# Nanobody variants against an EthD domain-containing protein

The target is an EthD domain-containing protein from Agaricomycetes.

Target sequence: MAIRVTLLLKRKPGMTRAQFNEYWGTHHARIFTGLKAVRANLVRYNQFHILPEESNCLANVGWRAAPYDGAADFFVEKLEDLLSLFGGEEYQKAAVPDEVQFLDRGSVEVLVGRDQVKYSKETP

Starting nanobody, numbered sequentially along the chain: QVQLVESGGGMVQPGGSLRLSCAASGFTISDSFVSWVRRAPGKGPEWVSSIIGSFTLILYADSVKGRFTISRDNAKNTLYLQMNSLKPEDTALYYCAKGDFFQDPEDWDWGQGTQVTVSS

Here is the predicted structure of the unmutated complex.
């Protein structure tokens, strides 16, 4: 069963949410998923793009919206696989310079866990 | 106070070997992200190798795989780099550093460096 590592992301200061979502979802996604180390180490990669209008709707009725612009989910067999990717030369040379263009890297926070599906509408 | 002191550099002919040491204080190497980084004359920093925390994950730059071996002695709180089959392009000032995956490397804790010179 895969480990999910979720990085909670904030956009680079001075960027709009629309600019962040477009850059992260298209340009950065292409660079990141093109890395050989990604295909070698990740079971799955998912981007969670926060919906600001819907987030505000919930906040207006008393839900506390967390202060992030997105979340990146990395599914790995072992945590060491993710660290091999992030600490590796390919990621450092290709992905990190691109992350500086859209991401507040210093504010990244992490969740480490496993998904436990308890209900799925079209799964037994 | 975090301190890192490198030693073991010197001059060696191509094909030779050297072992670098990095004595650490103020933190525990076995729990930390520690790296060897080198700076050749006229060039920027080049990451060489890392050993990462209690996972004991070891990473190498492609240019040194099969020739260099990173290790540590937890009892001595010391990081090592065994360098074999040395080439002239390995000539550089070698630093050890205590890092953080999301911190800019300029803000890491750096040693003073030890010089390695590989020449005929």
């Amino acid at each position: 069963m895969a480990i999910r590592v979720t990085l909670l992301l904030k956009r680079k200061p001075g960027m709009t949410r629309a600019q962040f979502n477009e850059y992260w979802g298209t340009h950065h996604a292409r660079i990141f998923t093109g890395l050989k180390a990604v295909r070698a180490n990740l079971v799955r990669y998912n981007q969670f793009h926060i919906l600001p209008e819907e987030s505000n709707c919930l906040a207006n009725v008393g839900w506390r919206a967390a202060p992030y612009d997105g979340a990146a989910d990395f599914f790995v067999e072992k945590l060491e696989d993710l660290l091999s990717l992030f600490g590796g030369e390919e990621y450092q040379k290709a992905a990190v310079p691109d992350e500086v263009q859209f991401l507040d890297r210093g504010s990244v926070e992490v969740l480490v866990g496993r998904d436990q599906v308890k209900y799925s509408k079209e799964t037994p | 106070q975090v301190q890192l002191v490198e030693s073991g550099g010197g001059m060696v002919q191509p094909g030779g070997s050297l072992r670098l040491s990095c004595a650490a204080s103020g933190f525990t190497i076995s729990d930390s992200f520690v790296s060897w980084v080198r700076r050749a004359p006229g060039k920027g920093p080049e990451w060489v190798s890392s050993i990462i925390g209690s996972f004991t994950l070891i990473l190498y730059a492609d240019s040194v795989k099969g020739r260099f071996t990173i290790s540590r002695d937890n009892a001595k709180n010391t990081l090592y780099l065994q360098m074999n089959s040395l080439k002239p392009e390995d000539t550089a000032l070698y630093y050890c550093a205590k890092g953080d995956f999301f911190q800019d490397p300029e803000d890491w804790d750096w040693g003073q460096g030890t010089q390695v010179t590989v020449s005929s």

Every structure and binding outcome here is a computed prediction, and nothing has been measured.

## CDR3 and CDR2 around target Leu83

The first trial changes the binder's phenylalanine 101 to leucine, in CDR3, and is predicted to be harmful. Phe101 rests on target Leu83 and Phe86, whereas the variant has no reliable placement. Leucine may cover that hydrophobic surface less well than a broad ring. The starting design remains the reference, the best design so far, on which each trial builds.

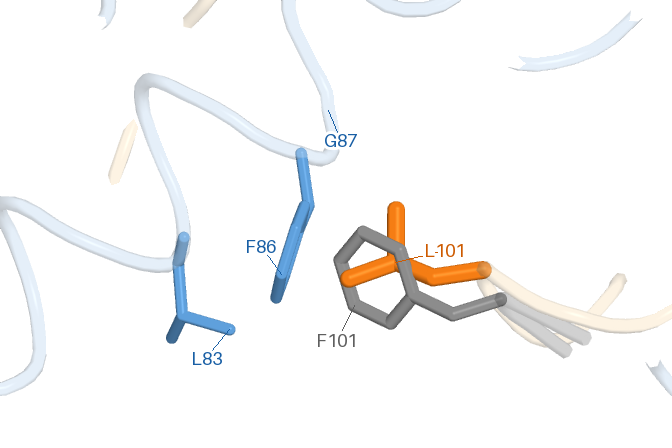
Phenylalanine 101 to leucine beside target Leu83, Phe86 and Gly87, with the old side chain gray, the new one orange and target residues blue. Here and below, any dashes link polar atoms that lie close in one sampled model; only those that persist from model to model count as bonds in the text.

In CDR2, leucine 57 to arginine is predicted to diminish binding sharply. Leu57 lies against target Leu83, and with arginine the model finds no convincing complex. A long, charged side chain probably fits poorly against this nonpolar partner.

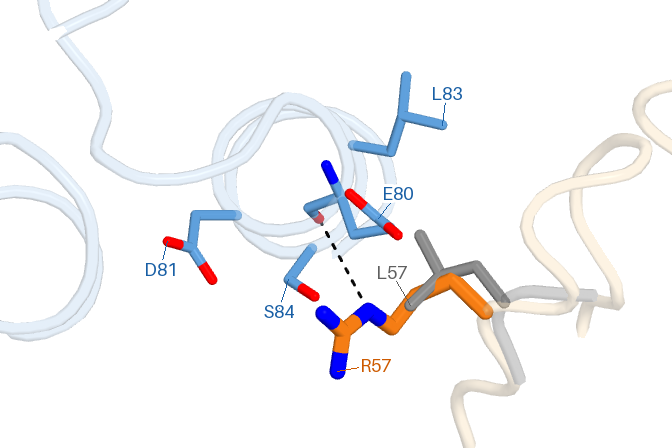
Leucine 57 to arginine, with target Glu80, Asp81, Leu83 and Ser84.

With leucine 57 to valine, the modelled interface improves. Valine keeps target Leu83 and adds its helical neighbours Glu80 and Ser84, although binder Phe55 loses its contact with Leu83. The shorter side chain may let this stretch of CDR2 sit closer to the helix. Val57 joins the reference.

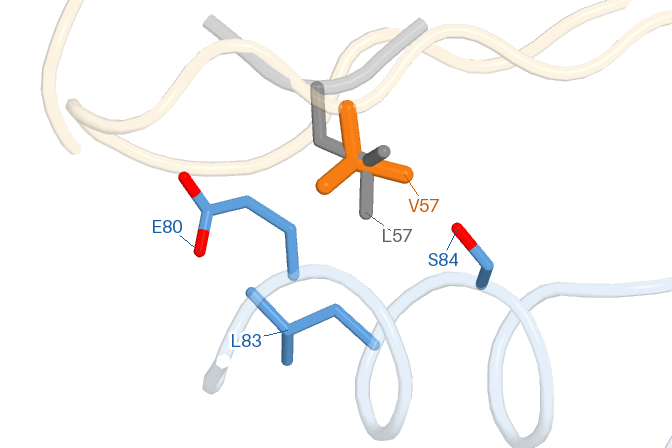
Leucine 57 to valine, with target Glu80, Leu83 and Ser84.

## CDR3 at target Phe86, and CDR2 at target Glu80

Changing phenylalanine 101 to isoleucine is expected to give a weaker binder. In the reference, the ring meets target Leu83, Phe86 and Gly87. Isoleucine retains Phe86 and a backbone hydrogen bond to target Arg105 but gives up the rest. Binder Phe55 regains target Leu83, apparently without making up the loss.

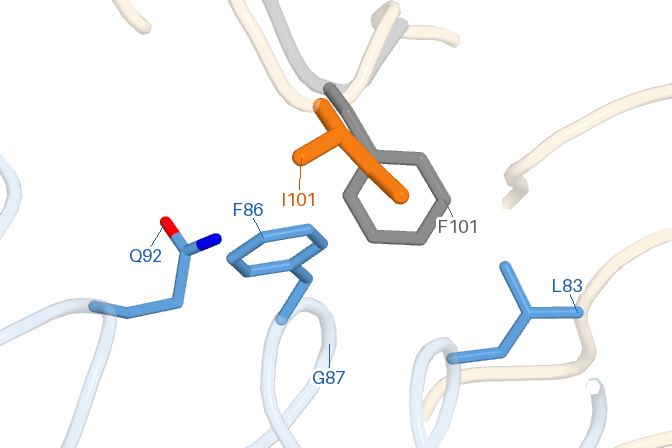
Phenylalanine 101 to isoleucine, with target Leu83, Phe86, Gly87 and Gln92.

Next door, phenylalanine 102 to isoleucine is predicted to be very harmful. Phe102 reaches Leu7 on a target strand, along with target Phe86, Arg105 and Val108. The variant cannot be placed with confidence, which suggests that being hydrophobic is not enough here and that the ring's reach or flatness matters.

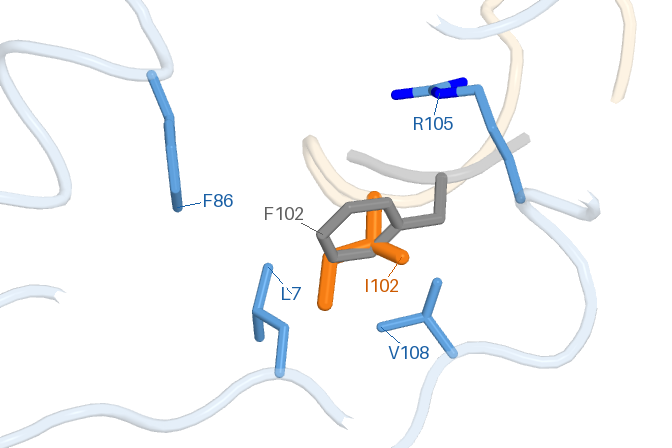
Phenylalanine 102 to isoleucine, with target Leu7, Phe86, Arg105 and Val108.

The next trial combines phenylalanine 55 to lysine, valine 57 to asparagine and phenylalanine 102 to aspartate, and the modelled interface deteriorates severely. Binder Phe55 had rested on target Glu80, Val57 on the same helix, and Phe102 in the site around target Leu7. No dependable pose remains. Polar groups are costly to bury without partners, but the blame cannot be divided among these mutations.

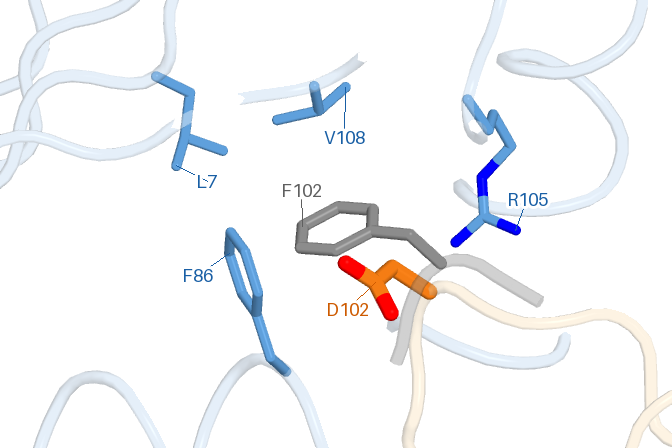
Phenylalanine 102 to aspartate, laid onto the reference pose beside target Leu7, Phe86, Arg105 and Val108.

On its own, phenylalanine 55 to glycine is predicted to weaken binding greatly. The contact with target Glu80 disappears, glycine makes no lasting contact in its place, and the binder shifts on the target. Losing the side chain and loosening the backbone may both unsettle CDR2.

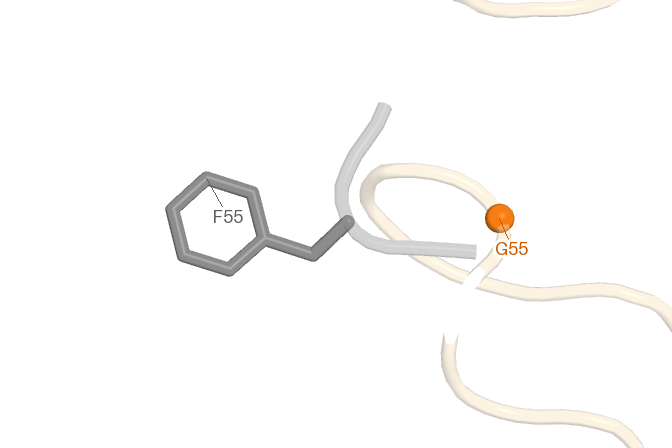
Phenylalanine 55 to glycine, with the old binder laid onto the new pose.

Pairing phenylalanine 55 to leucine with phenylalanine 101 to glutamate is expected to yield a much weaker binder. The rings had touched target Glu80 and the patch around target Phe86, respectively, and the new complex is too uncertain to read. A charge on that hydrophobic patch is a plausible cause, though the trial does not isolate it.

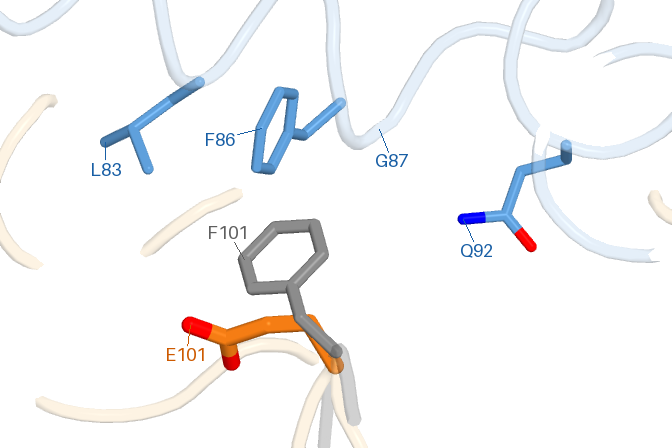
Phenylalanine 101 to glutamate, laid onto the reference pose beside target Leu83, Phe86, Gly87 and Gln92.

Phenylalanine 102 to aspartate, now tested alone, is predicted to be highly damaging. Target Arg105 might look like a salt-bridge partner, but the ring's other target neighbours, Leu7, Phe86 and Val108, are nonpolar. No credible pose emerges, probably because a short carboxylate cannot replace that packing.

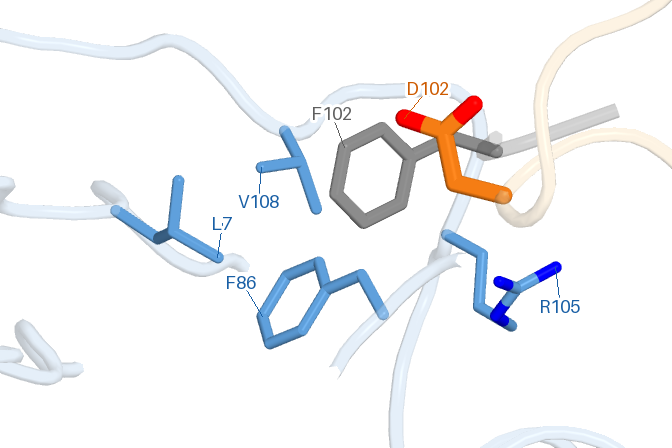
Phenylalanine 102 to aspartate, overlaid on the reference pose with target Leu7, Phe86, Arg105 and Val108.

A variant carrying phenylalanine 55 to leucine, phenylalanine 101 to tyrosine and phenylalanine 102 to leucine is predicted to bind more weakly. Leu55 keeps target Glu80 and adds Leu79, while Tyr101 preserves the old ring's contacts. Leu102, however, loses target Leu7 and Phe86 and only grazes Arg105 and Val108. The contacts point toward position 102, although the other mutations may contribute.

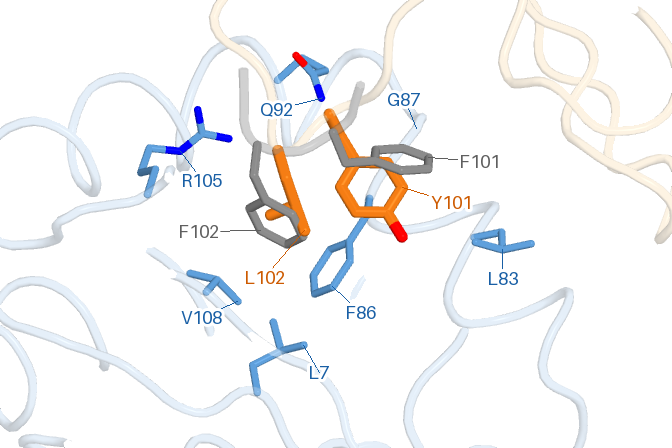
Phenylalanine 101 to tyrosine and phenylalanine 102 to leucine, with target Leu7, Leu83, Phe86, Arg105 and Val108 among the residues drawn.

## The target's helical surface from Leu79 to Val96

Together, phenylalanine 33 to tryptophan in CDR1 and phenylalanine 55 to methionine are predicted to boost binding. Phe33 had no consistent contact, whereas the larger tryptophan reaches target Gln92. Flexible Met55 keeps target Glu80 and adds the hydrophobic Leu79 and Leu83. Either gain could explain the result, and both mutations enter the reference.

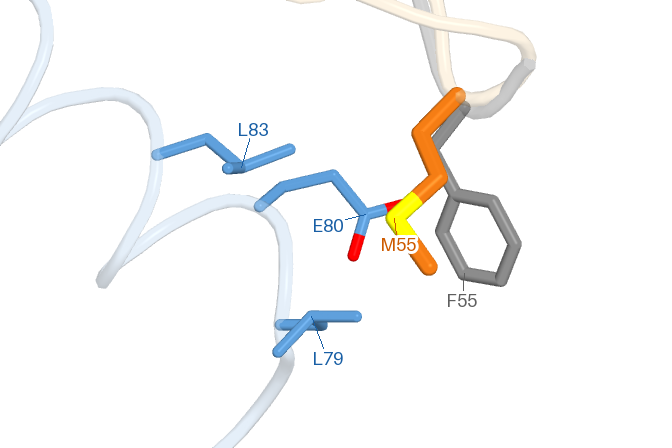
Phenylalanine 55 to methionine, with target Leu79, Glu80 and Leu83.

Phenylalanine 101 to isoleucine is tried on this reference, and the modelled interface improves greatly. The side chain trades target Leu83, Phe86 and Gly87 for Tyr91, Gln92 and Val96, while the backbone hydrogen bond to target Arg105 holds. Binder Trp33 gains target Phe86, framework Trp47 gains target Gln92, and binder Leu59 gains target Gly88, though Phe102 lets go of target Arg105 and Val108.

Ile101 is carried forward. The same mutation was predicted to hurt before Trp33 and Met55 arrived, so its value depends on the rest of the binder. Perhaps tryptophan can now cover surface that the departing ring leaves open.

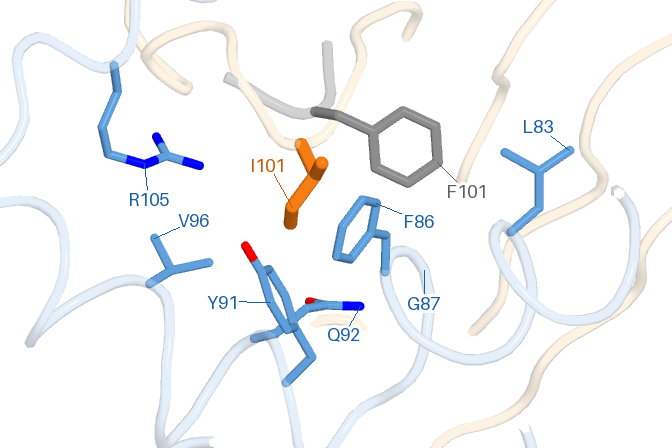
Phenylalanine 101 to isoleucine, with target Leu83, Phe86, Gly87, Tyr91, Gln92, Val96 and Arg105.

Combining methionine 55 to serine, isoleucine 101 to phenylalanine and glutamine 103 to glycine is predicted to diminish binding. Ser55 keeps only target Glu80, and Gly103 loses a faint contact with target Arg105. Phe101 returns to its former patch and Phe102 regains target Arg105 and Val108, but Trp33 loses target Phe86 and Gly87, and Trp47 loses target Gln92. This fits the idea that binder Phe101 and Trp33 compete for one surface, without singling out any mutation.

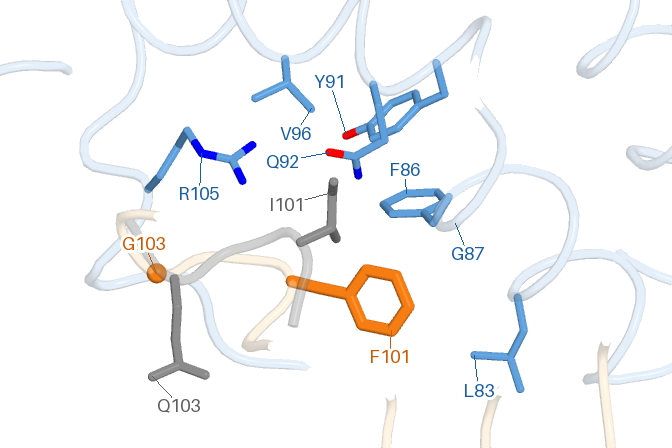
Isoleucine 101 to phenylalanine and glutamine 103 to glycine, with target Leu83, Phe86, Gly87, Tyr91, Gln92, Val96 and Arg105.

Changing valine 57 to leucine is expected to make a far weaker binder. Valine sits against target Glu80, Leu83 and Ser84, and the leucine variant has no trustworthy pose. Since the starting design accommodated leucine, the present arrangement may leave less room for its extra length.

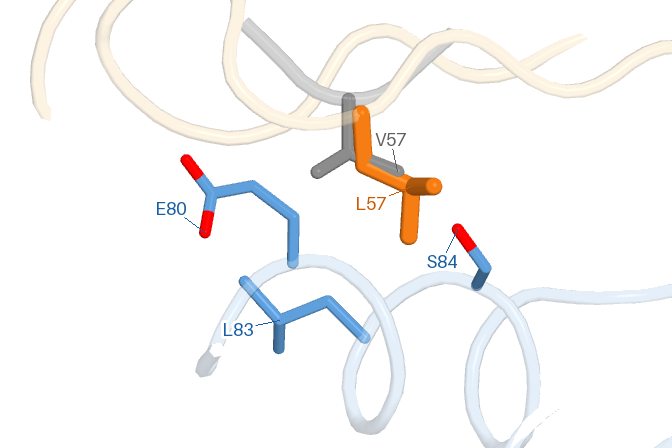
Valine 57 to leucine, laid onto the reference pose beside target Glu80, Leu83 and Ser84.

## CDR3 near target Leu7 and Arg105

With phenylalanine 102 to leucine, the modelled interface deteriorates. The ring's contacts with target Leu7 and Phe86 give way to contact with Val108 alone, and binder Ile101 loses target Gln92. Again, an aliphatic side chain seems unable to reach what the ring does.

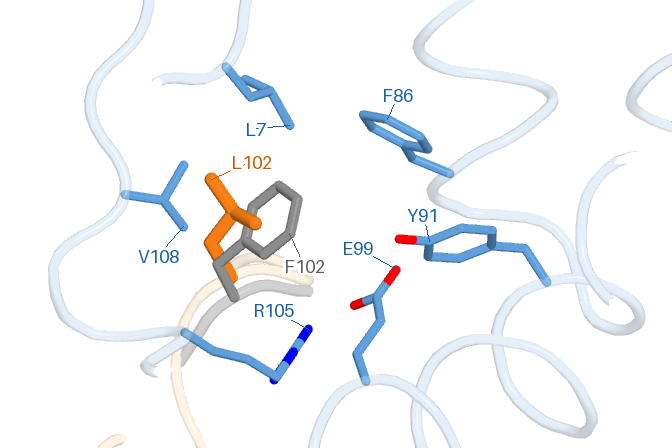
Phenylalanine 102 to leucine, with target Leu7, Phe86, Tyr91, Glu99, Arg105 and Val108.

Glutamine 103 to serine is predicted to be harmful. Both residues merely brush target Arg105, and elsewhere binder Leu59 loses target Gly88. These contacts do not clearly explain the result, and Gln103 stays.

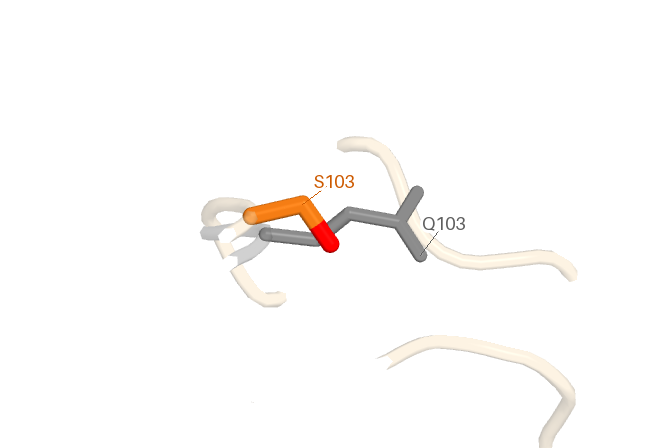
Glutamine 103 to serine, with no target residue near enough to draw.

## CDR2 along the helix, and binder position 100

Mutating isoleucine 52 to glycine is predicted to reduce binding drastically. Ile52 makes only light contact with target Leu83 and Gly87, yet without it the model cannot settle on a complex. So little contact hardly explains the loss, and the side chain may instead support the shape of CDR2.

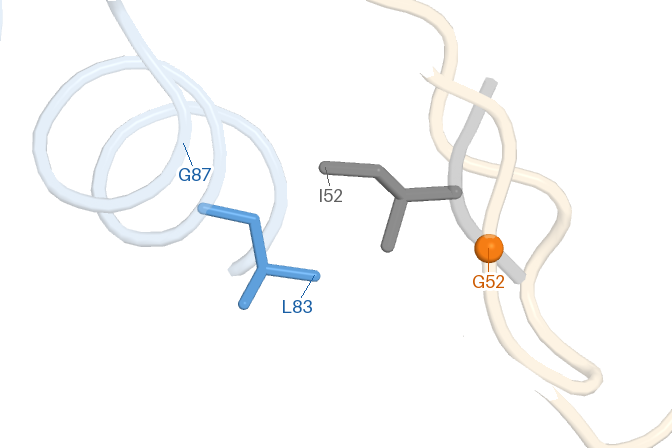
Isoleucine 52 to glycine, with target Leu83 and Gly87.

A variant with serine 54 to arginine, methionine 55 to leucine and aspartate 100 to tyrosine is predicted to bind more tightly. Position 54 has no persistent target contact before or after, and Leu55 keeps target Leu79 and Glu80 but drops Leu83. In CDR3, Tyr100 skims target Val108, where aspartate had no stable contact. Binder Phe102 regains Val108, while Leu59 loses target Gly88. Better packing around Val108 may help, but no mutation can be credited individually. All three join the reference.

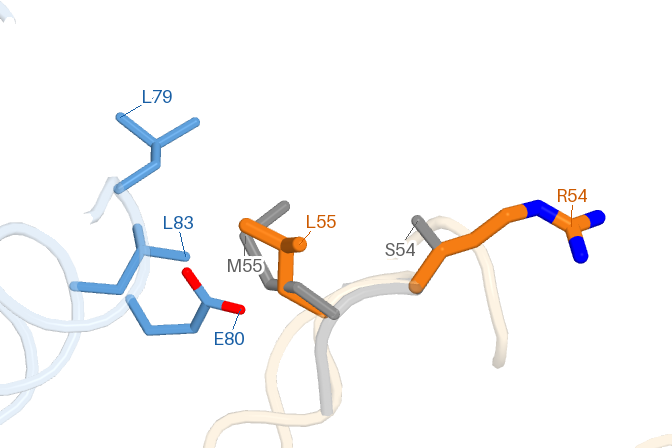
Methionine 55 to leucine and serine 54 to arginine, with target Leu79, Glu80 and Leu83.

## The whole interface

This reference is the best design overall and is predicted to bind far more tightly than the start. It carries Trp33, Arg54, Leu55, Val57, Tyr100 and Ile101, and its interface is modelled with confidence.

Final sequence: QVQLVESGGGMVQPGGSLRLSCAASGFTISDSWVSWVRRAPGKGPEWVSSIIGRLTVILYADSVKGRFTISRDNAKNTLYLQMNSLKPEDTALYYCAKGYIFQDPEDWDWGQGTQVTVSS

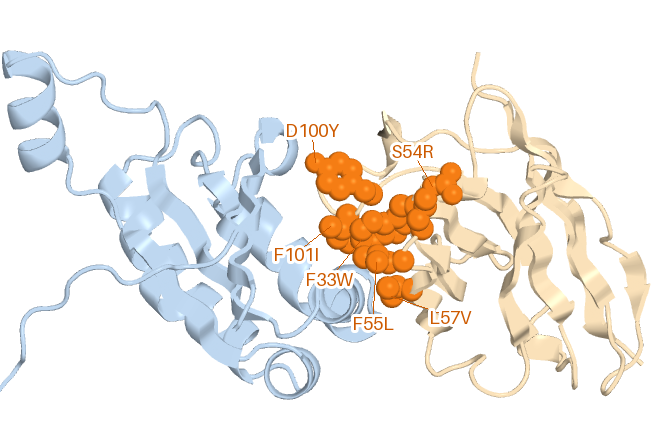
The final complex, with the target pale blue, the binder pale orange and side chains that differ from the start as orange spheres.

The predictions favor hydrophobic side chains shaped to each part of this target. Binder position 102 does best with phenylalanine against target Leu7 and Phe86, and position 57 with compact valine against target Glu80 and Leu83. Position 55 suits a sizeable nonpolar residue, such as leucine or methionine, beside target Leu79. At 101, isoleucine reaching target Tyr91 and Val96 is favored once Trp33 and Met55 have arrived, whereas phenylalanine is preferred before that.

Binder Trp33 covers target Phe86 and Gly87, with binder Trp47, Ile52 and Leu59 extending the packing. Framework Asp62 makes a backbone hydrogen bond to target Glu89 despite their like charges, a pairing that no trial tests.

The predictions argue against glycine at binder positions 52 and 55, arginine or leucine at 57, aspartate or aliphatic replacements at 102, and probably charge at 101. They also favor retesting a rejected mutation once its surroundings have changed.